# Minibinder design against a Ceratobasidium nucleic acid-binding protein

The target is a nucleic acid-binding protein from Ceratobasidium sp. AG-Ba.

Target sequence: MLAAALRTARLNARPHTPAARGFARLTIVGHLGADPEIRTTKTDRQYMSYIVATKGRLPPPAPDGTRQEPTTTWHRVYAFNESQAEYLQKLTKGSLVYVEAEYELREPVSGASPDSPEAQRQVFLRQEKIMLLKRSERSGERE

Starting binder sequence: GKYTETVTVEHDGETYELEMELDEDYSDQEIALAVLEFFRENGMKDPKLFVKMARAVIEEHNRR

Co-folded model of the target and the binder:
């Protein structure tokens, strides 16, 4: 049961941009697979990159009744907003995070090795939001 | 074993109380997903409120 204090807020006319653009966003809740990393573009601009691990649903038992483990999906996320760089640098492997990211599929790279990931469509995630839910249990939460 | 957890959070000048059934063996991720499912089922779309609630439930669960 949720209880709320009375408040009065009205959003009058919404800003309406006439651009006809689609929208795709993912929400991810999972653990950092490593400490977030600083990367540099070829034009000497910095950005952050990190991986969020999520476990899928428990699969049904095999026909012989044997339990199977859920798969782990590794989501690479790129953060270009420098205002969040200091926050990201304080996060550590194993931290539980909530992430909202813009979702894009990129076409395969022509001429890529057939066995390489670039021969397939690739997911690109641009961070819009990250929030810490629980720090890593390691004693490494410092500075 | 199952138990009932109640948490209260303040957000944007309002007080919210959440009561939910949990399992003593839930991980932090399982708790966060349970709160997320509650938000989705009830059309609640405030990520900051979600994070406050999820943190509160995780914290109380881990005190057991």

All structures and outcomes here are computed predictions, and none has been tested by experiment.

1. The binder mutations p.Glu19Leu in strand 2 and p.Arg55Asp in helix 2 give a poorer predicted binder than the starting design, which remains the parent. Glu19 has no stable target contact, whereas Arg55 hydrogen-bonds to the backbone of target Leu132 and lies against target Leu133. The mutant cannot be placed reliably on the target. A likely contributor is that aspartate is short and cannot donate that hydrogen bond.

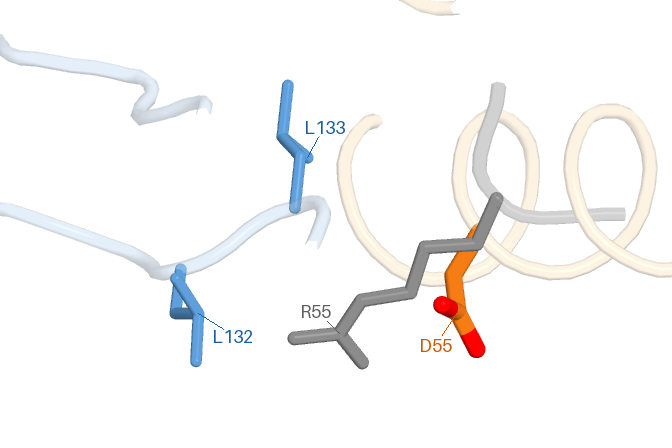
The p.Arg55Asp site beside target Leu132 and Leu133, with the old side chain gray, the new one orange and target residues blue. The close-ups each come from a single predicted structure, whose polar contacts are dashed; the discussion ignores those that don't recur across predictions.

2. Combining p.Ser27Asp in a loop with p.Gln29Glu in helix 1 is favored by the calculation, and this mutant becomes the parent. The binder shifts, and Asp27 forms a salt bridge with target Lys55, where serine had no lasting partner. Glu29 keeps glutamine's hydrogen bond to target His31 and its packing against target His31 and Leu96, and adds a hydrogen bond to the target backbone at Lys55. Acidic groups appear to suit this patch, though either mutation could account for the gain.

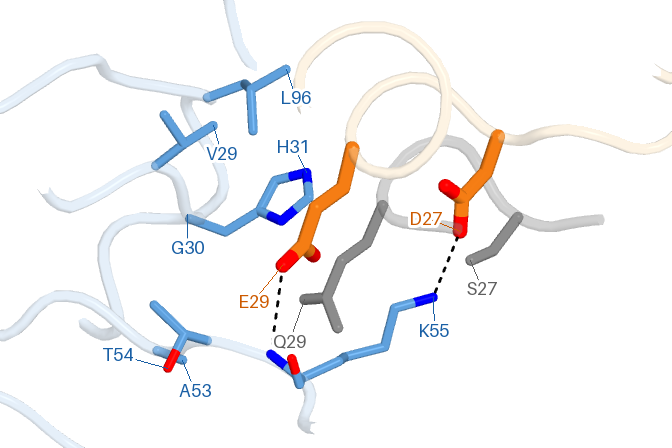
The p.Gln29Glu and p.Ser27Asp sites with target His31, Lys55 and Leu96.

3. With p.Glu14Met in strand 2 and p.Glu30Leu in helix 1, the mutant is disfavored. Neither glutamate consistently touches the target in the parent, yet the mutant's position on the target becomes uncertain. The contacts do not explain this.

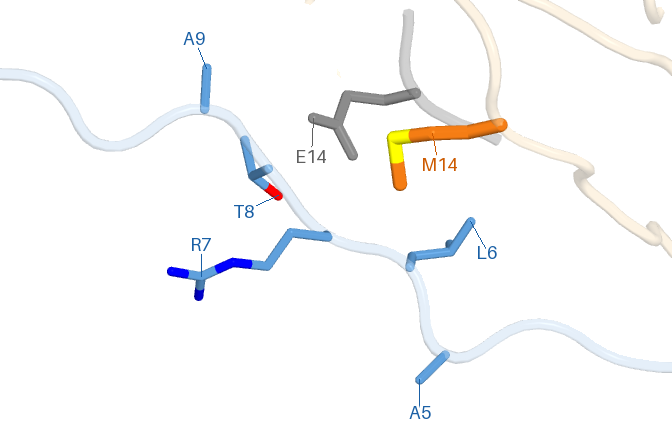
The p.Glu14Met site with target residues Ala5 to Ala9.

4. The pair p.Tyr16Leu in strand 2 and p.Pro47Tyr in helix 2 makes a poorer predicted binder. Position 16 has no persistent contact in either form, and Tyr47 rests against target Tyr98 and Lys129 as proline does. A large ring may fit less comfortably there, or losing Tyr16 may affect the binder's own fold.

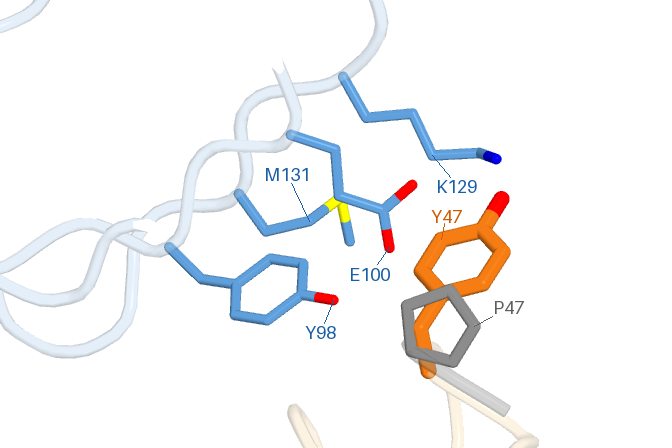
The p.Pro47Tyr site among target Tyr98, Glu100, Lys129 and Met131.

5. Introducing p.Tyr16Phe in strand 2 and p.Met53Ile in helix 2 leaves the prediction about the same, and the parent stays. Neither position engages the target steadily, before or after. Both mutations are conservative, keeping an aromatic ring at one site and a hydrophobic side chain at the other.

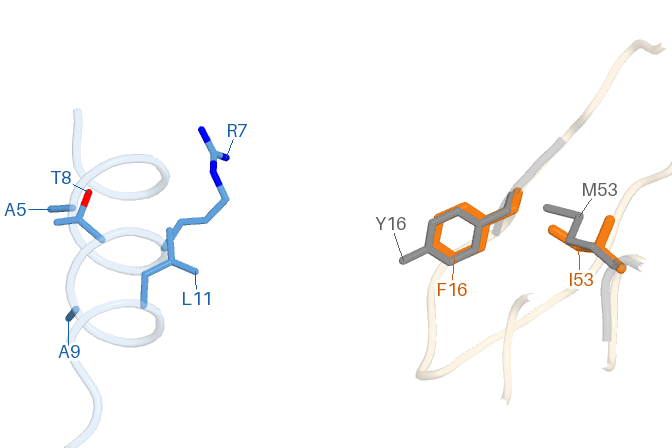
The p.Tyr16Phe and p.Met53Ile sites with target Ala5, Arg7, Thr8, Ala9 and Leu11.

6. The mutant carrying p.Leu33Ile and p.Phe38Ser, both in helix 1, comes out level with the parent and is not kept. Isoleucine covers target Val29 as leucine does, suggesting that either aliphatic shape serves. Position 38 has no regular target partner with either side chain. Elsewhere, binder Arg40 gains a hydrogen bond to target Thr27, without a net benefit.

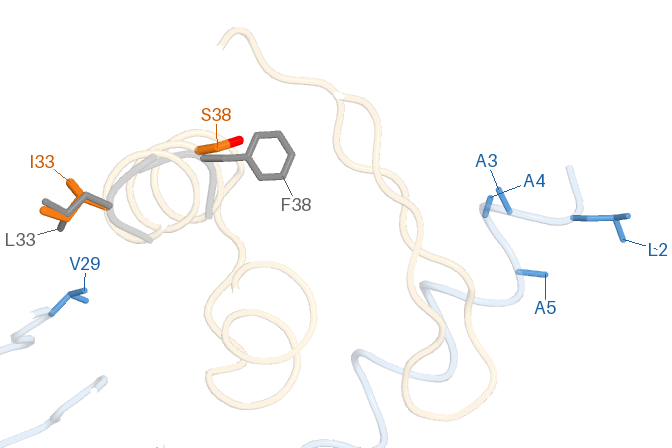
The p.Phe38Ser and p.Leu33Ile sites with target Leu2 to Ala5 and Val29.

7. Together, p.Glu17Leu in strand 2 and p.Lys48Glu in helix 2 make no appreciable difference, so the parent stands. Leu17 grazes target Ala5, where glutamate had no stable contact. Position 48 exchanges a faint contact with target Met131 for a salt bridge with target Lys129. A new charge pair therefore does not guarantee a better prediction.

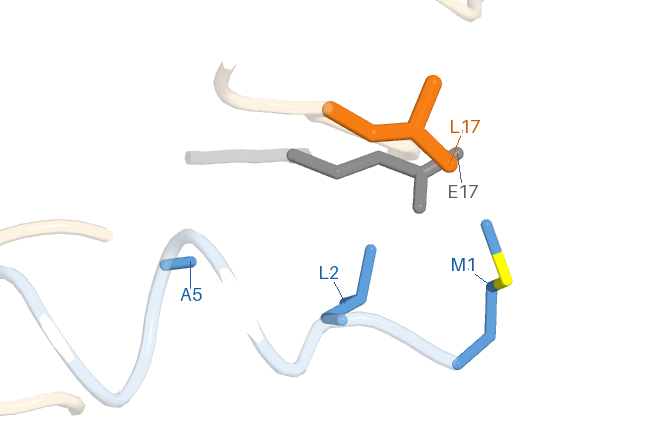
The p.Glu17Leu site with target Met1, Leu2 and Ala5.

8. The mutations p.Glu19Asp in strand 2 and p.Val51Ile in helix 2 are disfavored by the calculation. Position 19 still has no lasting contact, and Ile51 meets the same target residues as valine: Tyr98, Met131 and Leu133. The extra methylene may crowd the helix against the target's strands, although it is not tested alone.

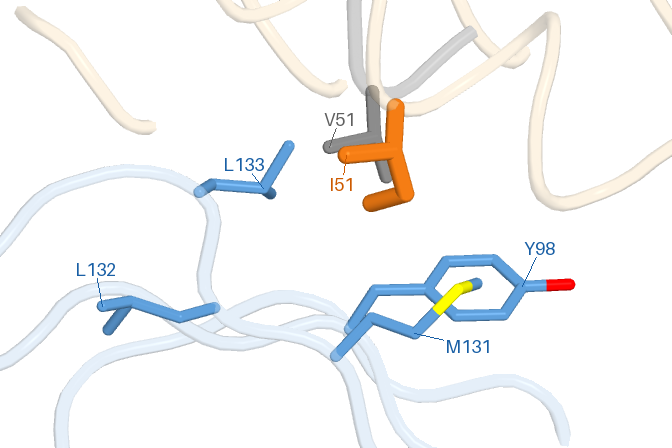
The p.Val51Ile site with target Tyr98, Met131 and Leu133.

9. In helix 2, p.Lys48Glu with p.Phe50Tyr yields a better predicted binder, and both are carried forward. Glu48 only brushes target Met131, as lysine does, with no salt bridge this time. Phe50 lies against target Tyr98 and Leu133, while Tyr50 here retains the Tyr98 contact. Since p.Lys48Glu also occurs in the neutral mutant 7, the more polar ring is a plausible contributor, but the differing partner mutations prevent firm credit.

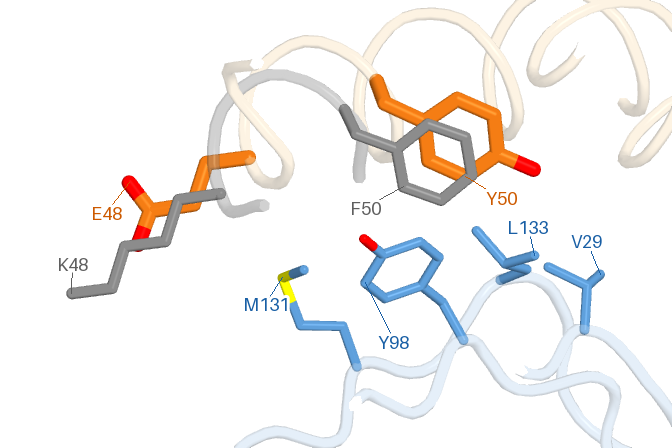
The p.Phe50Tyr and p.Lys48Glu sites with target Val29, Tyr98, Met131 and Leu133.

10. Placing p.Asp28Asn and p.Glu29Lys in helix 1 produces a far poorer predicted binder. Asp28 packs against target Lys134 and forms a salt bridge with it, whereas neutral Asn28 merely skims target Leu96 and Lys134. Lys29 still lies against target His31 and Leu96 but loses glutamate's hydrogen bonds. The binder shifts, and its Asp27 loses the salt bridge to target Lys55. Negative charge seems important in this stretch, which faces target lysines.

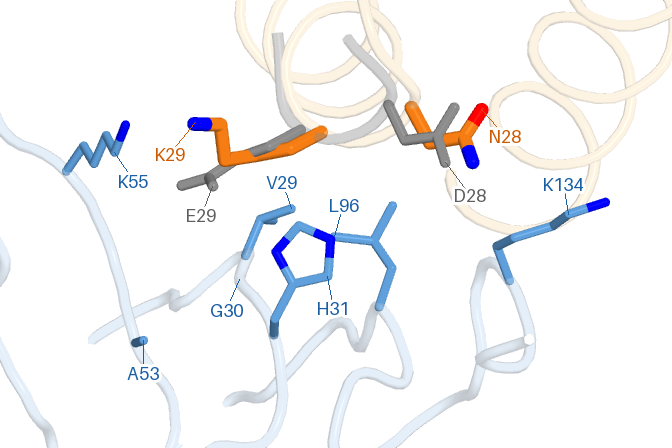
The p.Glu29Lys and p.Asp28Asn sites with target His31, Lys55, Leu96 and Lys134.

11. The helix 2 pair p.Tyr50Gln and p.Arg55Glu is strongly disfavored. No dependable arrangement of the complex emerges. Glutamine removes the ring that sits against target Tyr98, and glutamate reverses the charge of the residue that reaches target Leu133 and the Leu132 backbone. Either could be responsible, and the result echoes the acidic substitution at position 55 in mutant 1.

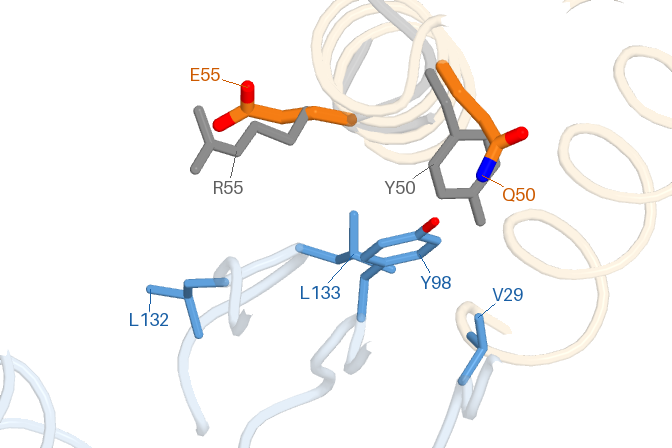
The p.Arg55Glu and p.Tyr50Gln mutant overlaid on the parent's position, with target Val29, Tyr98, Leu132 and Leu133.

12. With p.Val51Ala and p.Arg55Ala in helix 2, the prediction is essentially unchanged, and the parent is retained. Of valine's target partners, Tyr98, Met131 and Leu133, Ala51 keeps only Met131. Ala55 loses the backbone hydrogen bond and scarcely reaches target Leu133. As the binder moves, Glu29 loses its packing against target His31 and its bond to the target Lys55 backbone, and Pro47 leaves target Tyr98. Arginine is thus dispensable in this setting, perhaps because a smaller residue 51 offsets its loss.

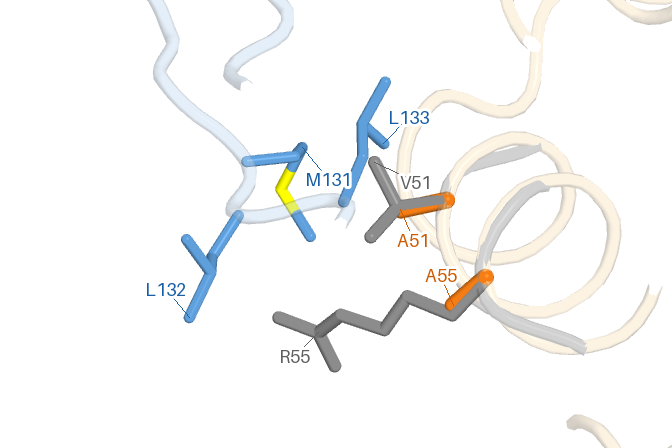
The p.Val51Ala and p.Arg55Ala sites by target Met131, Leu132 and Leu133, with the parent overlaid on the mutant's position.

13. Pairing p.Lys45Glu in a loop with p.Val51Ala in helix 2 is favored, giving a new parent. Position 45 has no stable target contact with either charge. Ala51 again touches only target Met131, and Pro47 again leaves target Tyr98, so added contacts do not explain the gain. Read with mutants 8 and 12, this suggests that a small residue 51 helps when Arg55 is kept, though the charge reversal at 45 may also contribute.

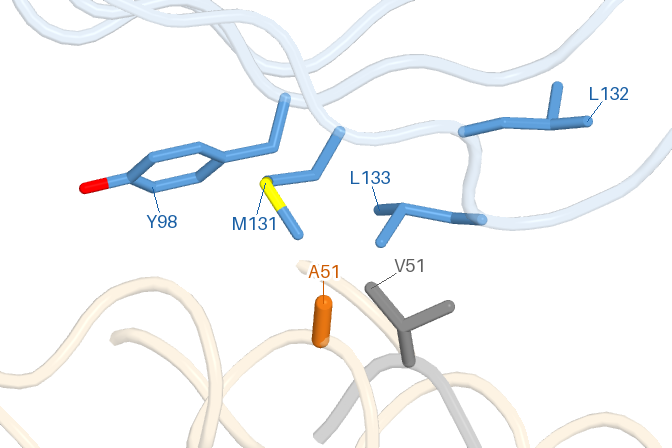
The p.Val51Ala site with target Tyr98, Met131 and Leu133.

14. The mutant with p.Pro47Glu and p.Tyr50Arg in helix 2 is a much poorer predicted binder. In the parent, Pro47 rests against target Lys129, and Tyr50 against target Tyr98 and Leu133. The mutant has no trustworthy placement. Charged side chains may be costly to bury against this largely hydrophobic patch, but their separate effects are unknown.

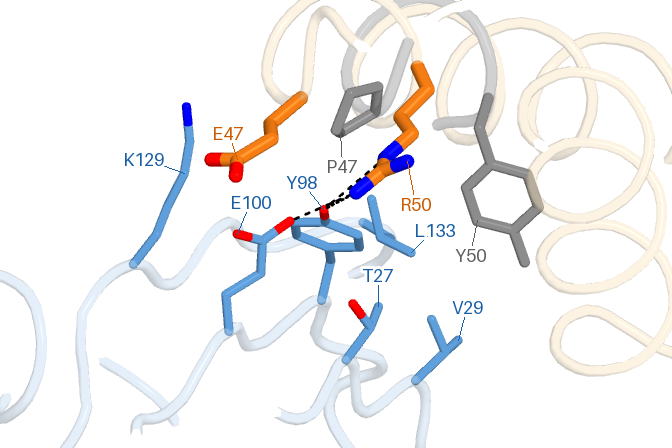
The p.Pro47Glu and p.Tyr50Arg sites with target Tyr98, Glu100, Lys129 and Leu133.

15. In helix 1, p.Leu36Val and p.Arg40Lys are heavily disfavored by the calculation. The parent's Leu36 lightly touches target Thr27, Val29 and Tyr98, and its Arg40 by now hydrogen-bonds to target Thr27. The mutant cannot be positioned with confidence. Valine is shorter than leucine and less suited to a helix, while lysine lacks arginine's reach and broad hydrogen-bonding group. Either difference might matter.

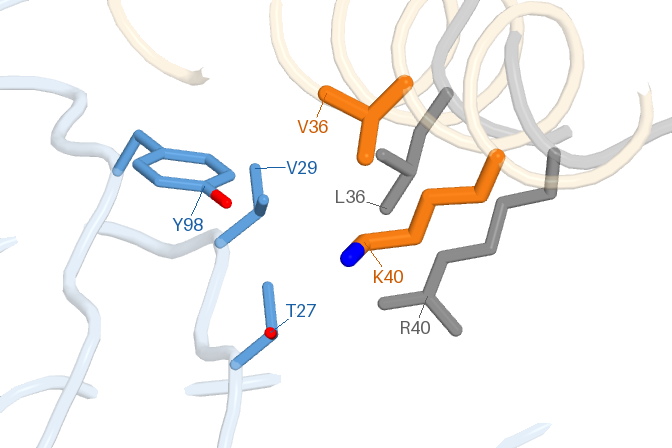
The p.Leu36Val and p.Arg40Lys sites with target Thr27, Val29 and Tyr98.

16. Combining p.Phe38Ala in helix 1 with p.Tyr50Phe in helix 2 gives a poorer predicted binder. The binder shifts, and position 38, previously without a steady partner, grazes target Ala4. Phe50 keeps tyrosine's contacts with target Tyr98 and Leu133. A preference for tyrosine would agree with mutant 9, but no hydrogen bond from its hydroxyl to the target is seen, and Ala38 may share the cost.

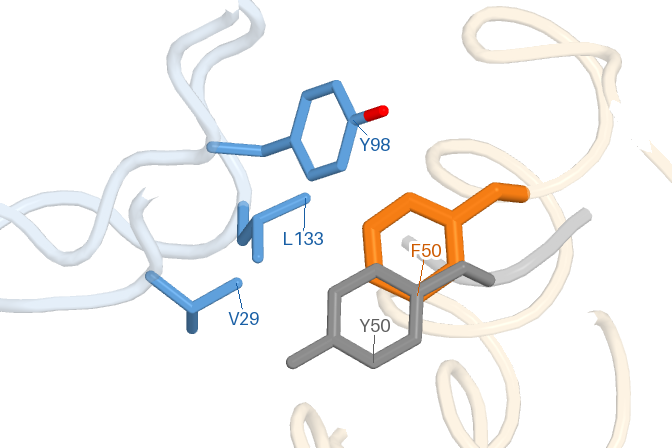
The p.Tyr50Phe site with target Val29, Tyr98 and Leu133.

17. The mutations p.Glu14His in strand 2 and p.Asp28Tyr in helix 1 are disfavored. His14 gains a contact with target Ala9, and binder Tyr16 gains one with target Thr8. Tyr28 still lies against target Lys134 but cannot form aspartate's salt bridge. That loss, also seen in mutant 10, probably outweighs the new packing.

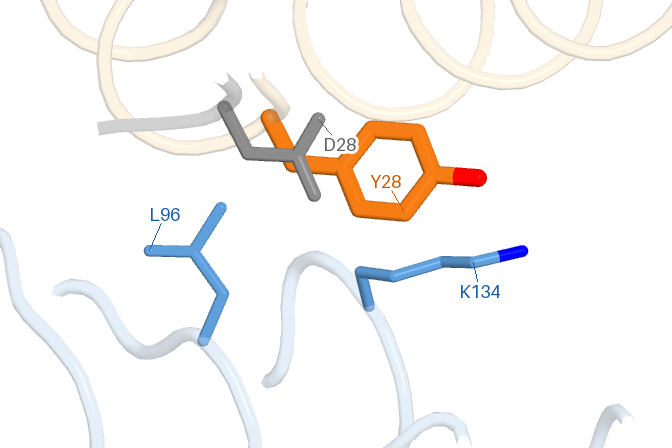
The p.Asp28Tyr site with target Leu96 and Lys134.

18. With p.Glu30Asp in helix 1 and p.Pro47Ala in helix 2, the mutant is a better predicted binder and replaces the parent. Position 30 stays acidic and has no persistent target contact. Ala47 sits against target Tyr98, whereas proline meets target Lys129. A preference for a small residue here would also fit mutants 4 and 14, although none of these isolates position 47.

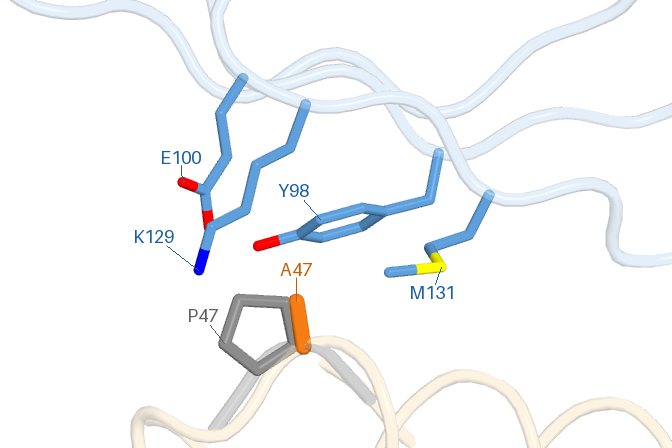
The p.Pro47Ala site among target Tyr98, Glu100, Lys129 and Met131.

Mutant 18 is the best design overall, a far better predicted binder than the start, with a confidently modelled interface. It carries p.Ser27Asp, p.Gln29Glu, p.Glu30Asp, p.Lys45Glu, p.Pro47Ala, p.Lys48Glu, p.Phe50Tyr and p.Val51Ala.

Final binder sequence: GKYTETVTVEHDGETYELEMELDEDYDDEDIALAVLEFFRENGMEDAELYAKMARAVIEEHNRR

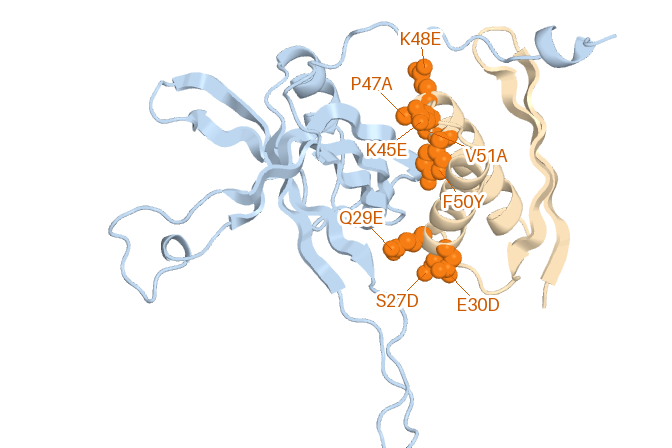
The final complex, with the target pale blue, the binder pale orange and side chains that differ from the start as orange spheres.

The predictions favor two helices laid against the target's strands, with an acidic start to helix 1. Asp28 pairs with target Lys134 despite the nearby target Glu137, and Glu29 rests against target His31. The salt bridge from Asp27 to target Lys55 is absent from the final interface, so it seems less central. Further along, the favored design has aliphatic Leu33 over target Val29, retains Leu36, and uses Arg40 to hydrogen-bond to target Thr27.

On helix 2, the predictions favor small side chains around an aromatic one: Ala47 against target Tyr98, Tyr50 against target Tyr98 and Leu133, and Ala51, alongside Glu48, against target Met131. Arg55 supplies a long hydrogen-bond donor that reaches the target backbone at Leu132.

The calculations argue against removing the acids at 28 and 29, bulk or charge at 47, a nonaromatic residue at 50, enlarging 51, an acid at 55, and shortening 36 and 40 together. Every mutant carries two mutations, so each preference at a single position remains an inference.